# Tuning a nanobody against a winged helix regulator

The target is a winged helix family transcriptional regulator from Actinomycetes, possibly just one domain of it.

Target sequence: MDAVRHEVGVRDTRVDPTPTEFRLLATLMAASGGILRRRELVRAAWPEGARVHDNTLDQYLTRLRRKLREAGSDRTISTARGVGHRLT

Starting nanobody, a 114-residue VHH: QVQLQESGGGLVQAGGSLRLSCAASGSISSNNAMGWYRQAPGKQREFVAISAPGFGNLAGSVKGRFTISRDNAKNTVYLQMNSLEPEDTAVYYCNVNTISDSYWGQGTQVTVSA

The predicted pose of the binder on its target:
């Protein structure tokens, strides 16, 4: 039995953010719609000294966008190419 | 439906202290962020503080003077405001965010006199 897969469809747990995902969301909330650069997001959501590849942050933001959508949220995470990310 | 009840605002002299409370009632996801924003007359609403599981942050302008804390059993967030300055005068709003929704309180007036 693979409990690591989360119990999809049993309750709303599959749309719940993981701890790191929720730290990213909370960091964006604290910016009040302002744009945060990749370094600022990584510093807030990962432990000091953690090595975070460029693709890792993008994967987390993609999953978080999906969860916002599946939860019925009217908020989105938008990207200003070359600048950063914001919660709108 | 979530309802927010703020309390603790009022008039205080510069250098004084106030403690704001915001209790959330109704059906709310346990994975939520609670915090405070403020709006002074003629200004845009600005972030003050946020508390979420494993995360907390304070605006730079209040760091060292304000503290945010939370009682999860009561779904209540507190903002302890020390060393208050006239520039802290504003309506303070409680805000609760879940993955799906954002809820706002009606606001409580904080006035700091010189």
């Amino acid at each position: 039995m693979d409990a690591v897969r989360h119990e999809v469809g049993v309750r709303d747990t599959r749309v719940d953010p993981t701890p790191t995902e929720f730290r990213l969301l909370a960091t964006l909330m604290a910016a009040s719609g302002g744009i945060l650069r990749r370094r600022e997001l990584v510093r807030a959501a990962w432990p000091e000294g953690a090595r975070v590849h460029d693709n890792t942050l993008d994967q987390y933001l993609t999953r978080l966008r999906r969860k916002l959508r599946e939860a019925g949220s009217d908020r989105t995470i938008s990207t200003a190419r070359g600048v950063g990310h914001r919660l709108t | 439906q979530v309802q927010l009840q703020e309390s603790g605002g009022g008039l205080v002299q510069a250098g004084g202290s106030l403690r704001l409370s915001c209790a959330a009632s109704g059906s709310i996801s346990s994975n939520n962020a609670m915090g405070w924003y403020r709006q002074a007359p003629g200004k845009q609403r600005e972030f003050v503080a946020i508390s979420a599981p494993g995360f907390g942050n304070l605006a730079g302008s209040v760091k060292g003077r304000f503290t945010i804390s939370r009682d999860n059993a009561k779904n209540t967030v507190y903002l302890q405001m020390n060393s208050l300055e006239p520039e802290d005068t504003a309506v303070y709003y409680c805000n609760v965010n879940t993955i799906s929704d954002s809820y706002w309180g009606q606001g409580t007036q904080v006035t700091v006199s010189a």

The site centers on a target helix carrying F22, A26, T27, M29 and A30. The binder's CDR1 and CDR2 gather along it, helped by framework residues Y37 and F47. In CDR3, binder I99 settles among target P17, K67, L68 and A71, and the loop hydrogen-bonds to target R75.

Residues are numbered sequentially along each chain, not by an antibody scheme. Every structure and binding change here is a computational prediction, unconfirmed by measurement. Each trial mutates the baseline, the best design so far.

## Trial 1: N57P + N97A + S100N

The N57P + N97A + S100N mutations are predicted to reduce affinity sharply. In the baseline, N97 touches target M29 and hydrogen-bonds to R75, S100 rests on target A71, and N57 is peripheral. Alanine cannot make that side-chain bond and proline constrains CDR2, but the variant cannot be placed reliably, so the cause stays open.

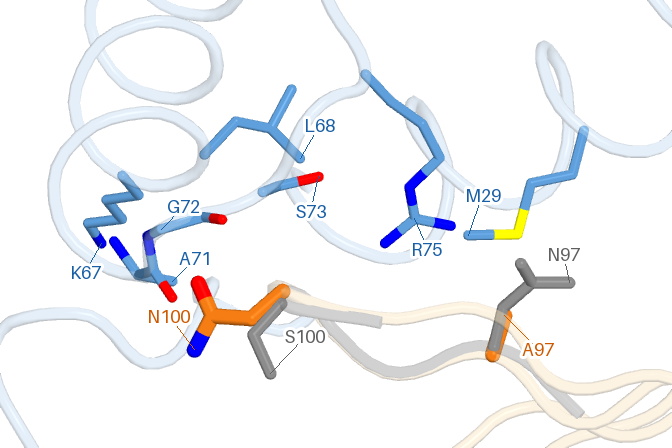
N97A and S100N laid onto the earlier pose near target M29, A71 and R75, with old side chains gray, new ones orange and target residues blue. Each close-up shows one of several predicted models, with close polar atoms joined by dashes; only those that persist from model to model count as bonds in the text.

## Trial 2: A33V + N97K + S100R

Relative to the baseline, A33V + N97K + S100R makes the modelled interaction much weaker. No dependable binding geometry emerges. The new positive charges in CDR3 may be repelled by target R75, and valine could crowd target F22, which A33 already touches.

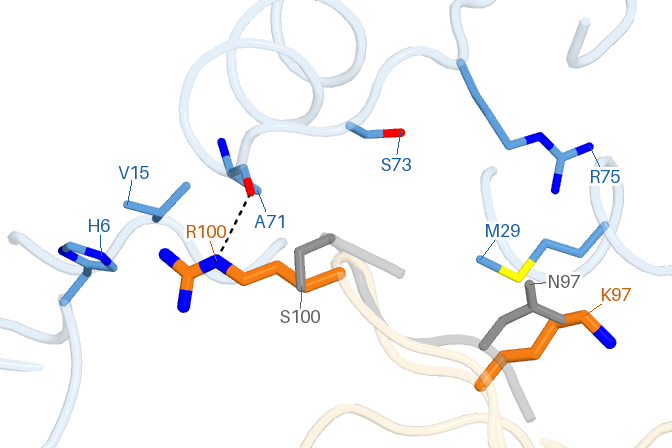
S100R and N97K near target M29, A71 and R75.

## Trial 3: F55W + N97L + T98S

Should F55W + N97L + T98S be adopted, the target is expected to be held more weakly. Tryptophan enlarges a ring lying on target A26 and T27, and leucine gives up the side-chain bond to target R75. T98 binds R75 through its backbone, which serine could also do. The variant's placement is too uncertain to separate these effects.

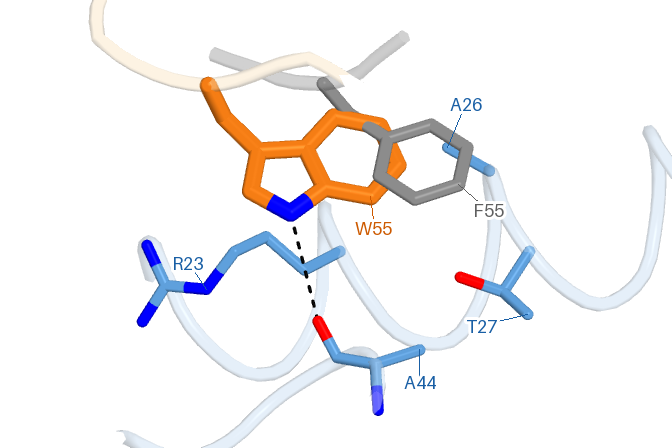
F55W beside target R23, A26 and T27.

## Trial 4: I50V

The I50V mutation lowers predicted affinity steeply. I50 leans on target M29, and valine is just one carbon smaller, yet the complex no longer models convincingly. This suggests that the starting pose needs some nonpolar reach at position 50.

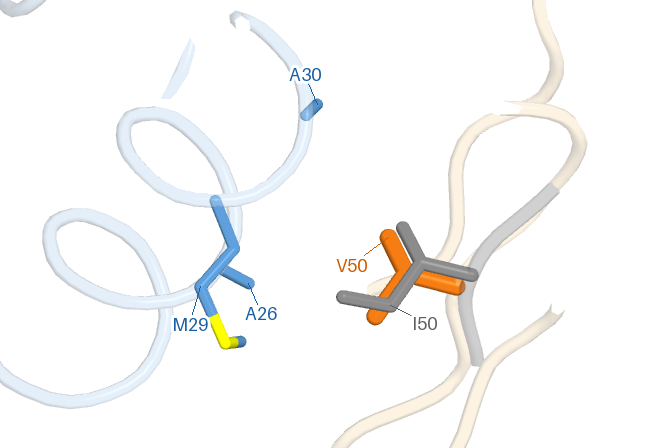
I50V facing target A26, M29 and A30.

## Trial 5: I50M + F55Y + N97S

Compared with the baseline, I50M + F55Y + N97S makes the predicted interaction stronger, and this becomes the new baseline. The longer, flexible M50 keeps target M29 and adds A26, consistent with a need for reach. Y55 retains target A26 while trading T27 for R23. S97 still touches target M29 but drops the bond to R75, so that bond appears dispensable. The gain belongs to the set as a whole.

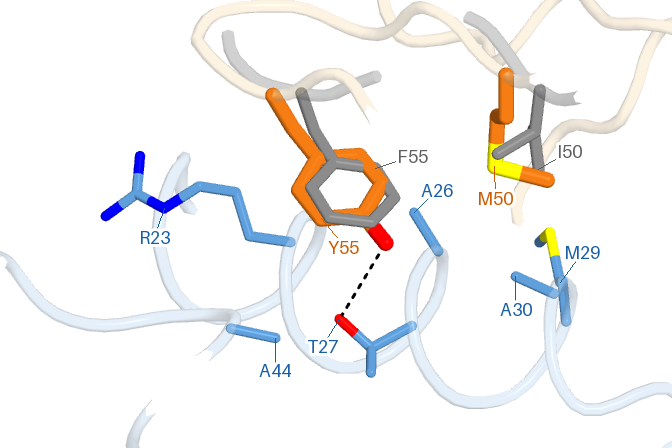
F55Y and I50M along target R23, A26, T27 and M29.

## Trial 6: N31S + Y55L + I99L

With N31S + Y55L + I99L, the target is expected to be held far more weakly. S31 keeps target F22 but loses the hydrogen bond N31 now makes to the backbone of target P17. L55 lets go of target A26. L99 loses target P17, L25 and a backbone bond to S73. M50 picks up target A30, evidently too little to compensate.

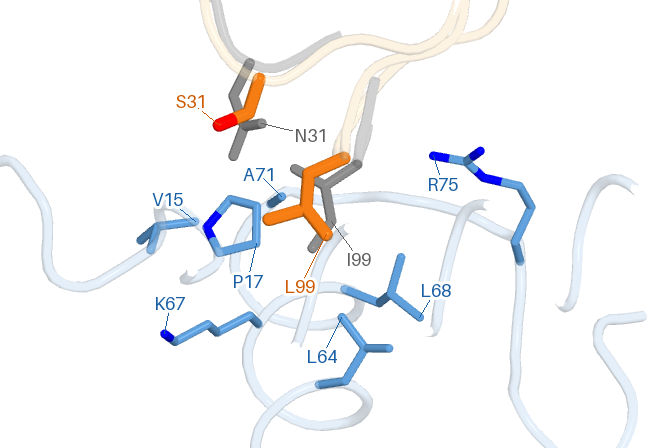
I99L and N31S around target P17, K67, L68 and A71.

## Trial 7: A33R + T98F + S100D

The A33R + T98F + S100D mutations cause a large drop in predicted affinity, leaving no trustworthy pose. Arginine brings bulk and charge to a small site against target F22. Phenylalanine may disturb the backbone bond from position 98 to target R75, and aspartate puts a charge beside nonpolar target A71. Any of these could contribute.

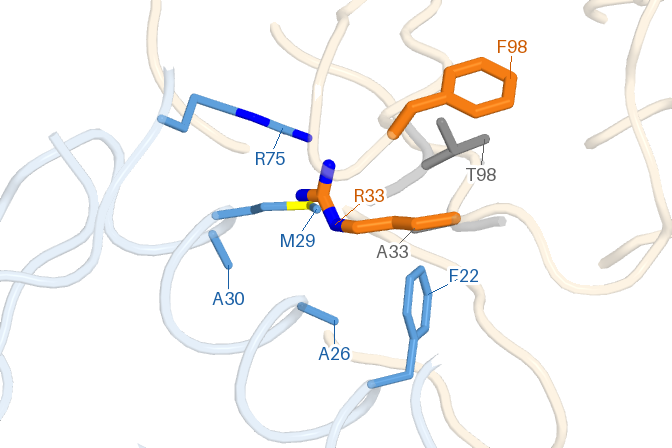
A33R and T98F laid onto the earlier pose near target F22, M29 and R75.

## Trial 8: N31Q + Y55N + S97I

Against the baseline, N31Q + Y55N + S97I makes the computed interaction much weaker. The binder shifts, and I97 spreads across target F22, L25, A26 and M29. However, Q31 leaves target P17 and F22 for D16, and N55 leaves target R23 and A26 for P19. Binder Y37, M50 and A52 also lose existing contacts, which may outweigh the extra nonpolar coverage at 97.

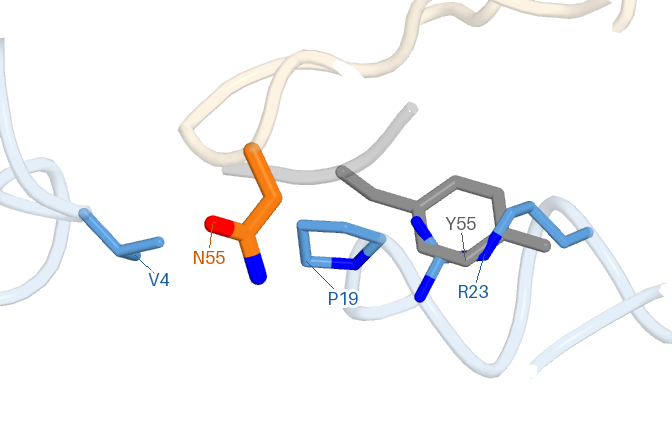
Y55N near target P19 and R23, with the old binder laid onto the new pose.

## Trial 9: P53G + S97V + S100I

Should P53G + S97V + S100I be adopted, the target is predicted to be held more tightly, so all three are carried forward. The pose shifts here too. V97 moves from target M29 to F22, L25 and A26, a nonpolar patch suited to valine. I100 covers target S73 as well as A71. Position 53 makes little contact either way, though glycine may loosen CDR2.

Binder N31 and N32 gain target P19 and F22, respectively. Binder Y37 swaps its bond to target M29 for contact with A30, while binder F47 and M50 release their hold on that end of the helix.

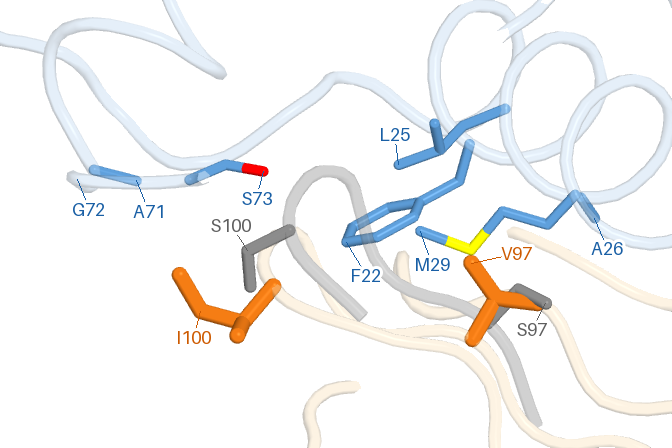
S97V and S100I against target F22, L25, A26, A71 and S73, with the old binder laid onto the new pose.

## Trial 10: Y55F + I99P + I100L

The Y55F + I99P + I100L mutations reduce predicted affinity. F55 meets target R23 and P47 just as Y55 does, and L100 adds target G72. The clearest loss is at 99, where proline gains target F22 but gives up K67 and L68, probably underfilling the pocket. Binder V97 also loses target F22, and binder W104 loses target A30.

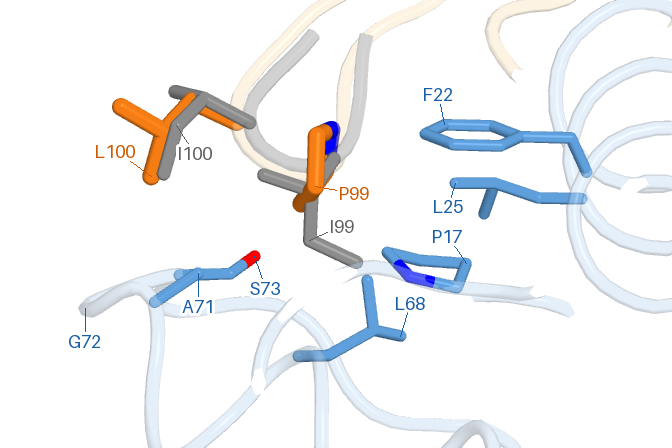
I99P and I100L among target P17, F22, L68, A71 and S73.

## Trial 11: I99L

Relative to the baseline, I99L makes the modelled interaction weaker. Leucine touches the same target residues, P17, K67, L68 and A71, so the differences show up elsewhere. Binder V97 loses target F22, I100 loses target S73, and framework R45 loses a bond to the backbone of target A30. Moving the side chain's branch point plausibly changes how the whole loop sits.

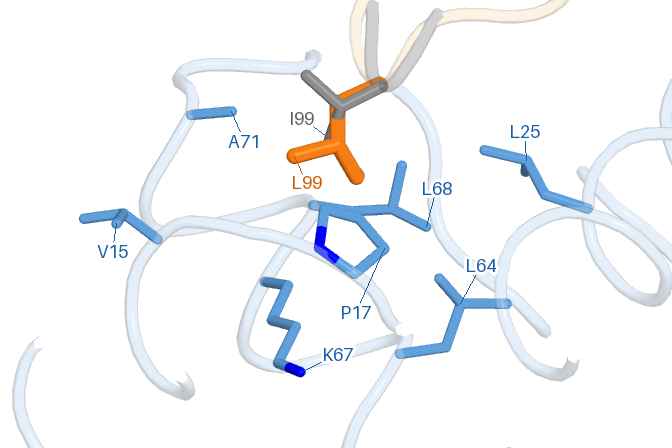
I99L within the pocket of target P17, K67, L68 and A71.

## Trial 12: Y55L + V97K + I99L

If Y55L + V97K + I99L is adopted, the expected hold on the target is far weaker, and the binder's position becomes uncertain. I99L is already unfavorable alone. Beyond that, lysine puts a charge where V97 meets nonpolar target F22, L25 and A26, and L55 removes the ring beside target R23 and P47.

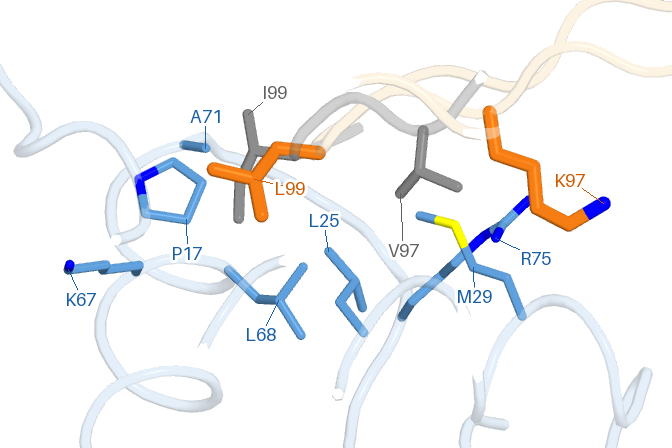
I99L and V97K near target P17, L25, M29 and L68.

## Trial 13: N57Q + I100V + D101N

The N57Q + I100V + D101N mutations are roughly neutral for predicted affinity, and the baseline stays. Q57 still bonds to the target backbone at R43, exchanging A44 for W46. V100 keeps target A71 and S73. N101 forfeits the salt bridge between D101 and target R75, suggesting that this charge pair adds little or that the other changes offset it.

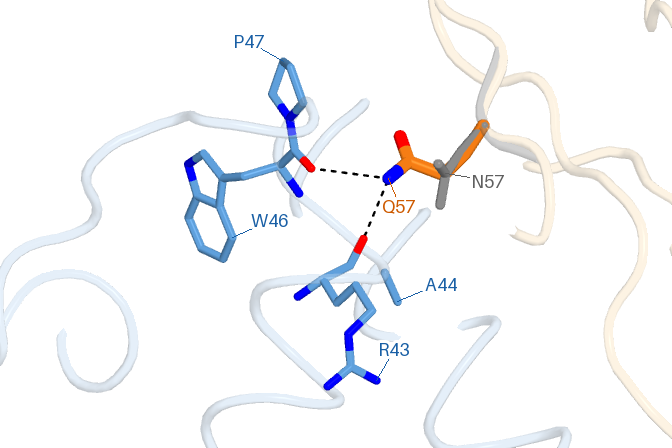
N57Q beside target R43, A44 and W46.

## Trial 14: N32Y + N57A + I99Y

Relative to the baseline, N32Y + N57A + I99Y leaves the predicted interaction about as strong, so it is not kept. In a shifted pose, Y99 gives up target P17 but adds F22 and L25, and binder F47, M50 and A52 find new contacts. Meanwhile Y32 only grazes target F22, A57 loses its bonds to the target backbone, and N31 disengages from target P17, P19 and F22. Gains and losses seem to cancel.

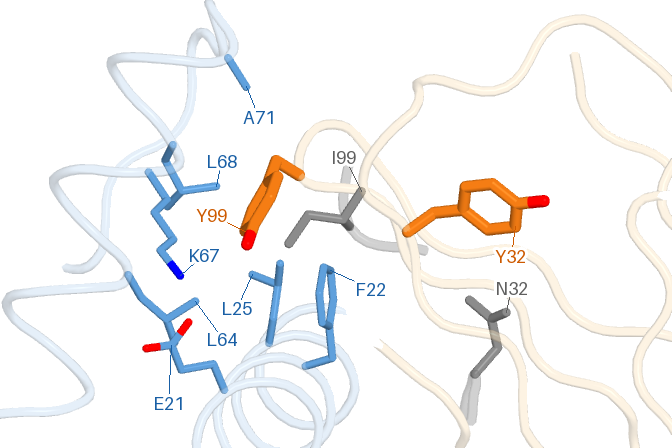
I99Y and N32Y near target F22, L25, K67 and L68.

## Trial 15: A52N

With A52N, the target is expected to be held more tightly, and the mutation joins the baseline. A52 already touches target P19 and R23, bonding to R23 through its own backbone. Asparagine keeps both neighbors, hydrogen-bonds to R23 and adds a bond to the backbone of P19. Its amide, both donor and acceptor, appears to suit this spot well enough to outweigh binder A33 easing off target F22.

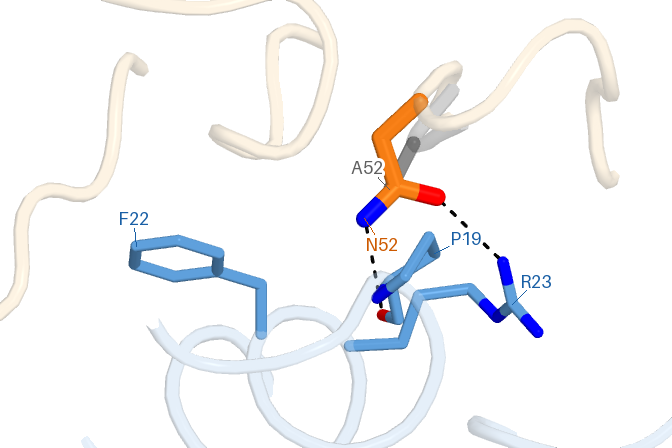
A52N next to target P19, F22 and R23.

## Trial 16: N52L

The N52L mutation sharply reduces predicted affinity. Leucine is similar in size but has no polar group, and the bonds to target P19 and R23 disappear as it settles against P19 and F22. Binder N31 loses target P19, N32 loses target F22, and framework K63 loses its salt bridge to target E48. Polar bonding at 52 seems to help position the wider interface.

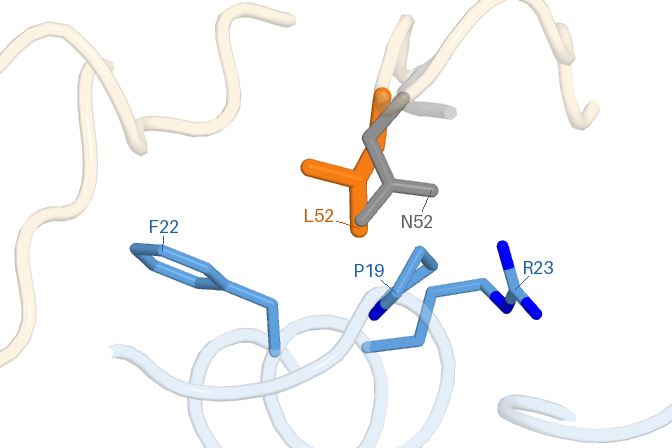
N52L next to target P19, F22 and R23.

## Trial 17: M50S + N52D + G53P

Compared with the baseline, M50S + N52D + G53P makes the computed interaction much weaker, with no reliable arrangement of the partners. Serine likely falls short of target R23, where M50 now rests. Aspartate cannot donate a side-chain hydrogen bond to target P19, and proline stiffens the adjoining backbone. Their individual effects are unresolved.

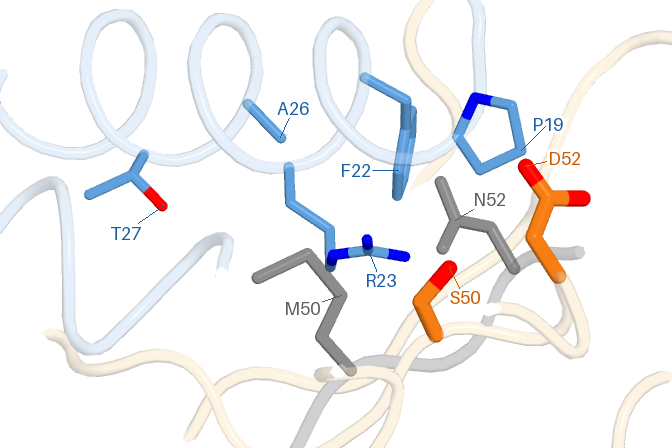
N52D and M50S near target P19, R23 and A26.

## Trial 18: A33L + N52D + I99L

Should A33L + N52D + I99L be adopted, the target is predicted to be held far more weakly. L33 reaches target F22 and R23, and D52 forms a salt bridge with R23 but loses P19. Binder N31 and N32 come away from target P19 and F22, perhaps displaced by L33. L99 keeps its neighbors but is a known liability from trial 11. The new charge pair does not rescue the combination.

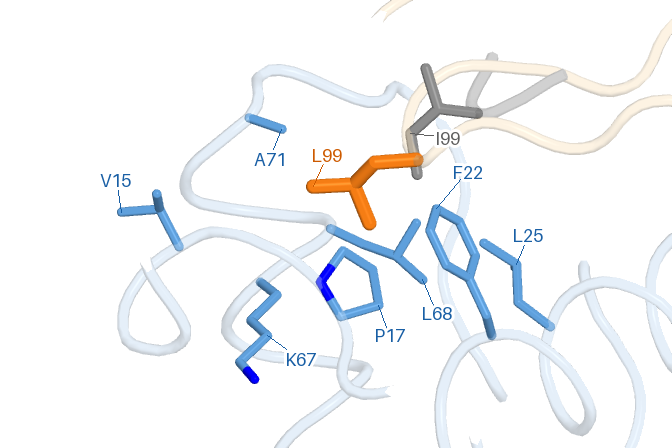
I99L among target P17, K67, L68 and A71.

## What this target wants

The best design comes from trial 15 and differs from the start by I50M + A52N + P53G + F55Y + N97V + S100I. It is predicted to bind far better than the starting nanobody, with a confidently modelled interface.

Final sequence: QVQLQESGGGLVQAGGSLRLSCAASGSISSNNAMGWYRQAPGKQREFVAMSNGGYGNLAGSVKGRFTISRDNAKNTVYLQMNSLEPEDTAVYYCNVVTIIDSYWGQGTQVTVSA

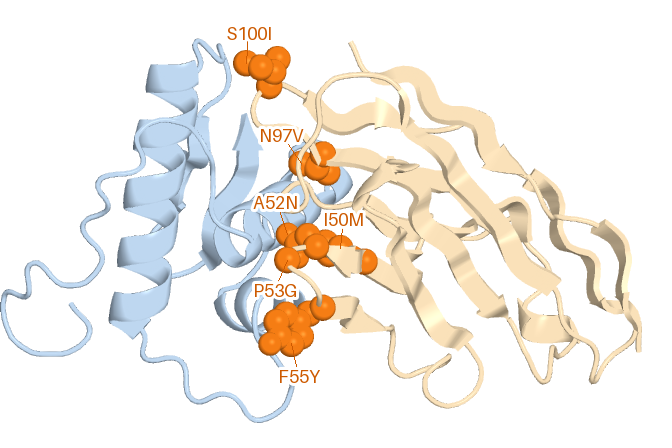
The final complex, with the target pale blue, the binder pale orange and side chains that differ from the start as orange spheres.

The predictions favor compact polar side chains near target P17, P19 and R23. Asparagine at binder position 52 has the clearest support, beating both alanine and leucine in single mutations. N31 bonds to the backbone of target P17 and joins N32 against F22. Position 50 seems to need a long nonpolar side chain such as methionine.

In CDR3, the predictions favor branched nonpolar residues: valine at 97 against target L25 and A26, isoleucine at 99 among target P17, K67, L68 and A71, and isoleucine or possibly valine at 100 over target A71 and S73. The evidence at 97 and 100 comes only from combined mutations. The polar contacts from binder N57 and D101 look more negotiable.

The clearest changes to avoid are leucine at 52 or 99 and, in the starting pose, valine at 50. Enlarging A33, removing the ring at 55, placing aspartate at 52 or adding charge at 97 or 100 also appears only in designs predicted to bind worse, though always alongside other mutations.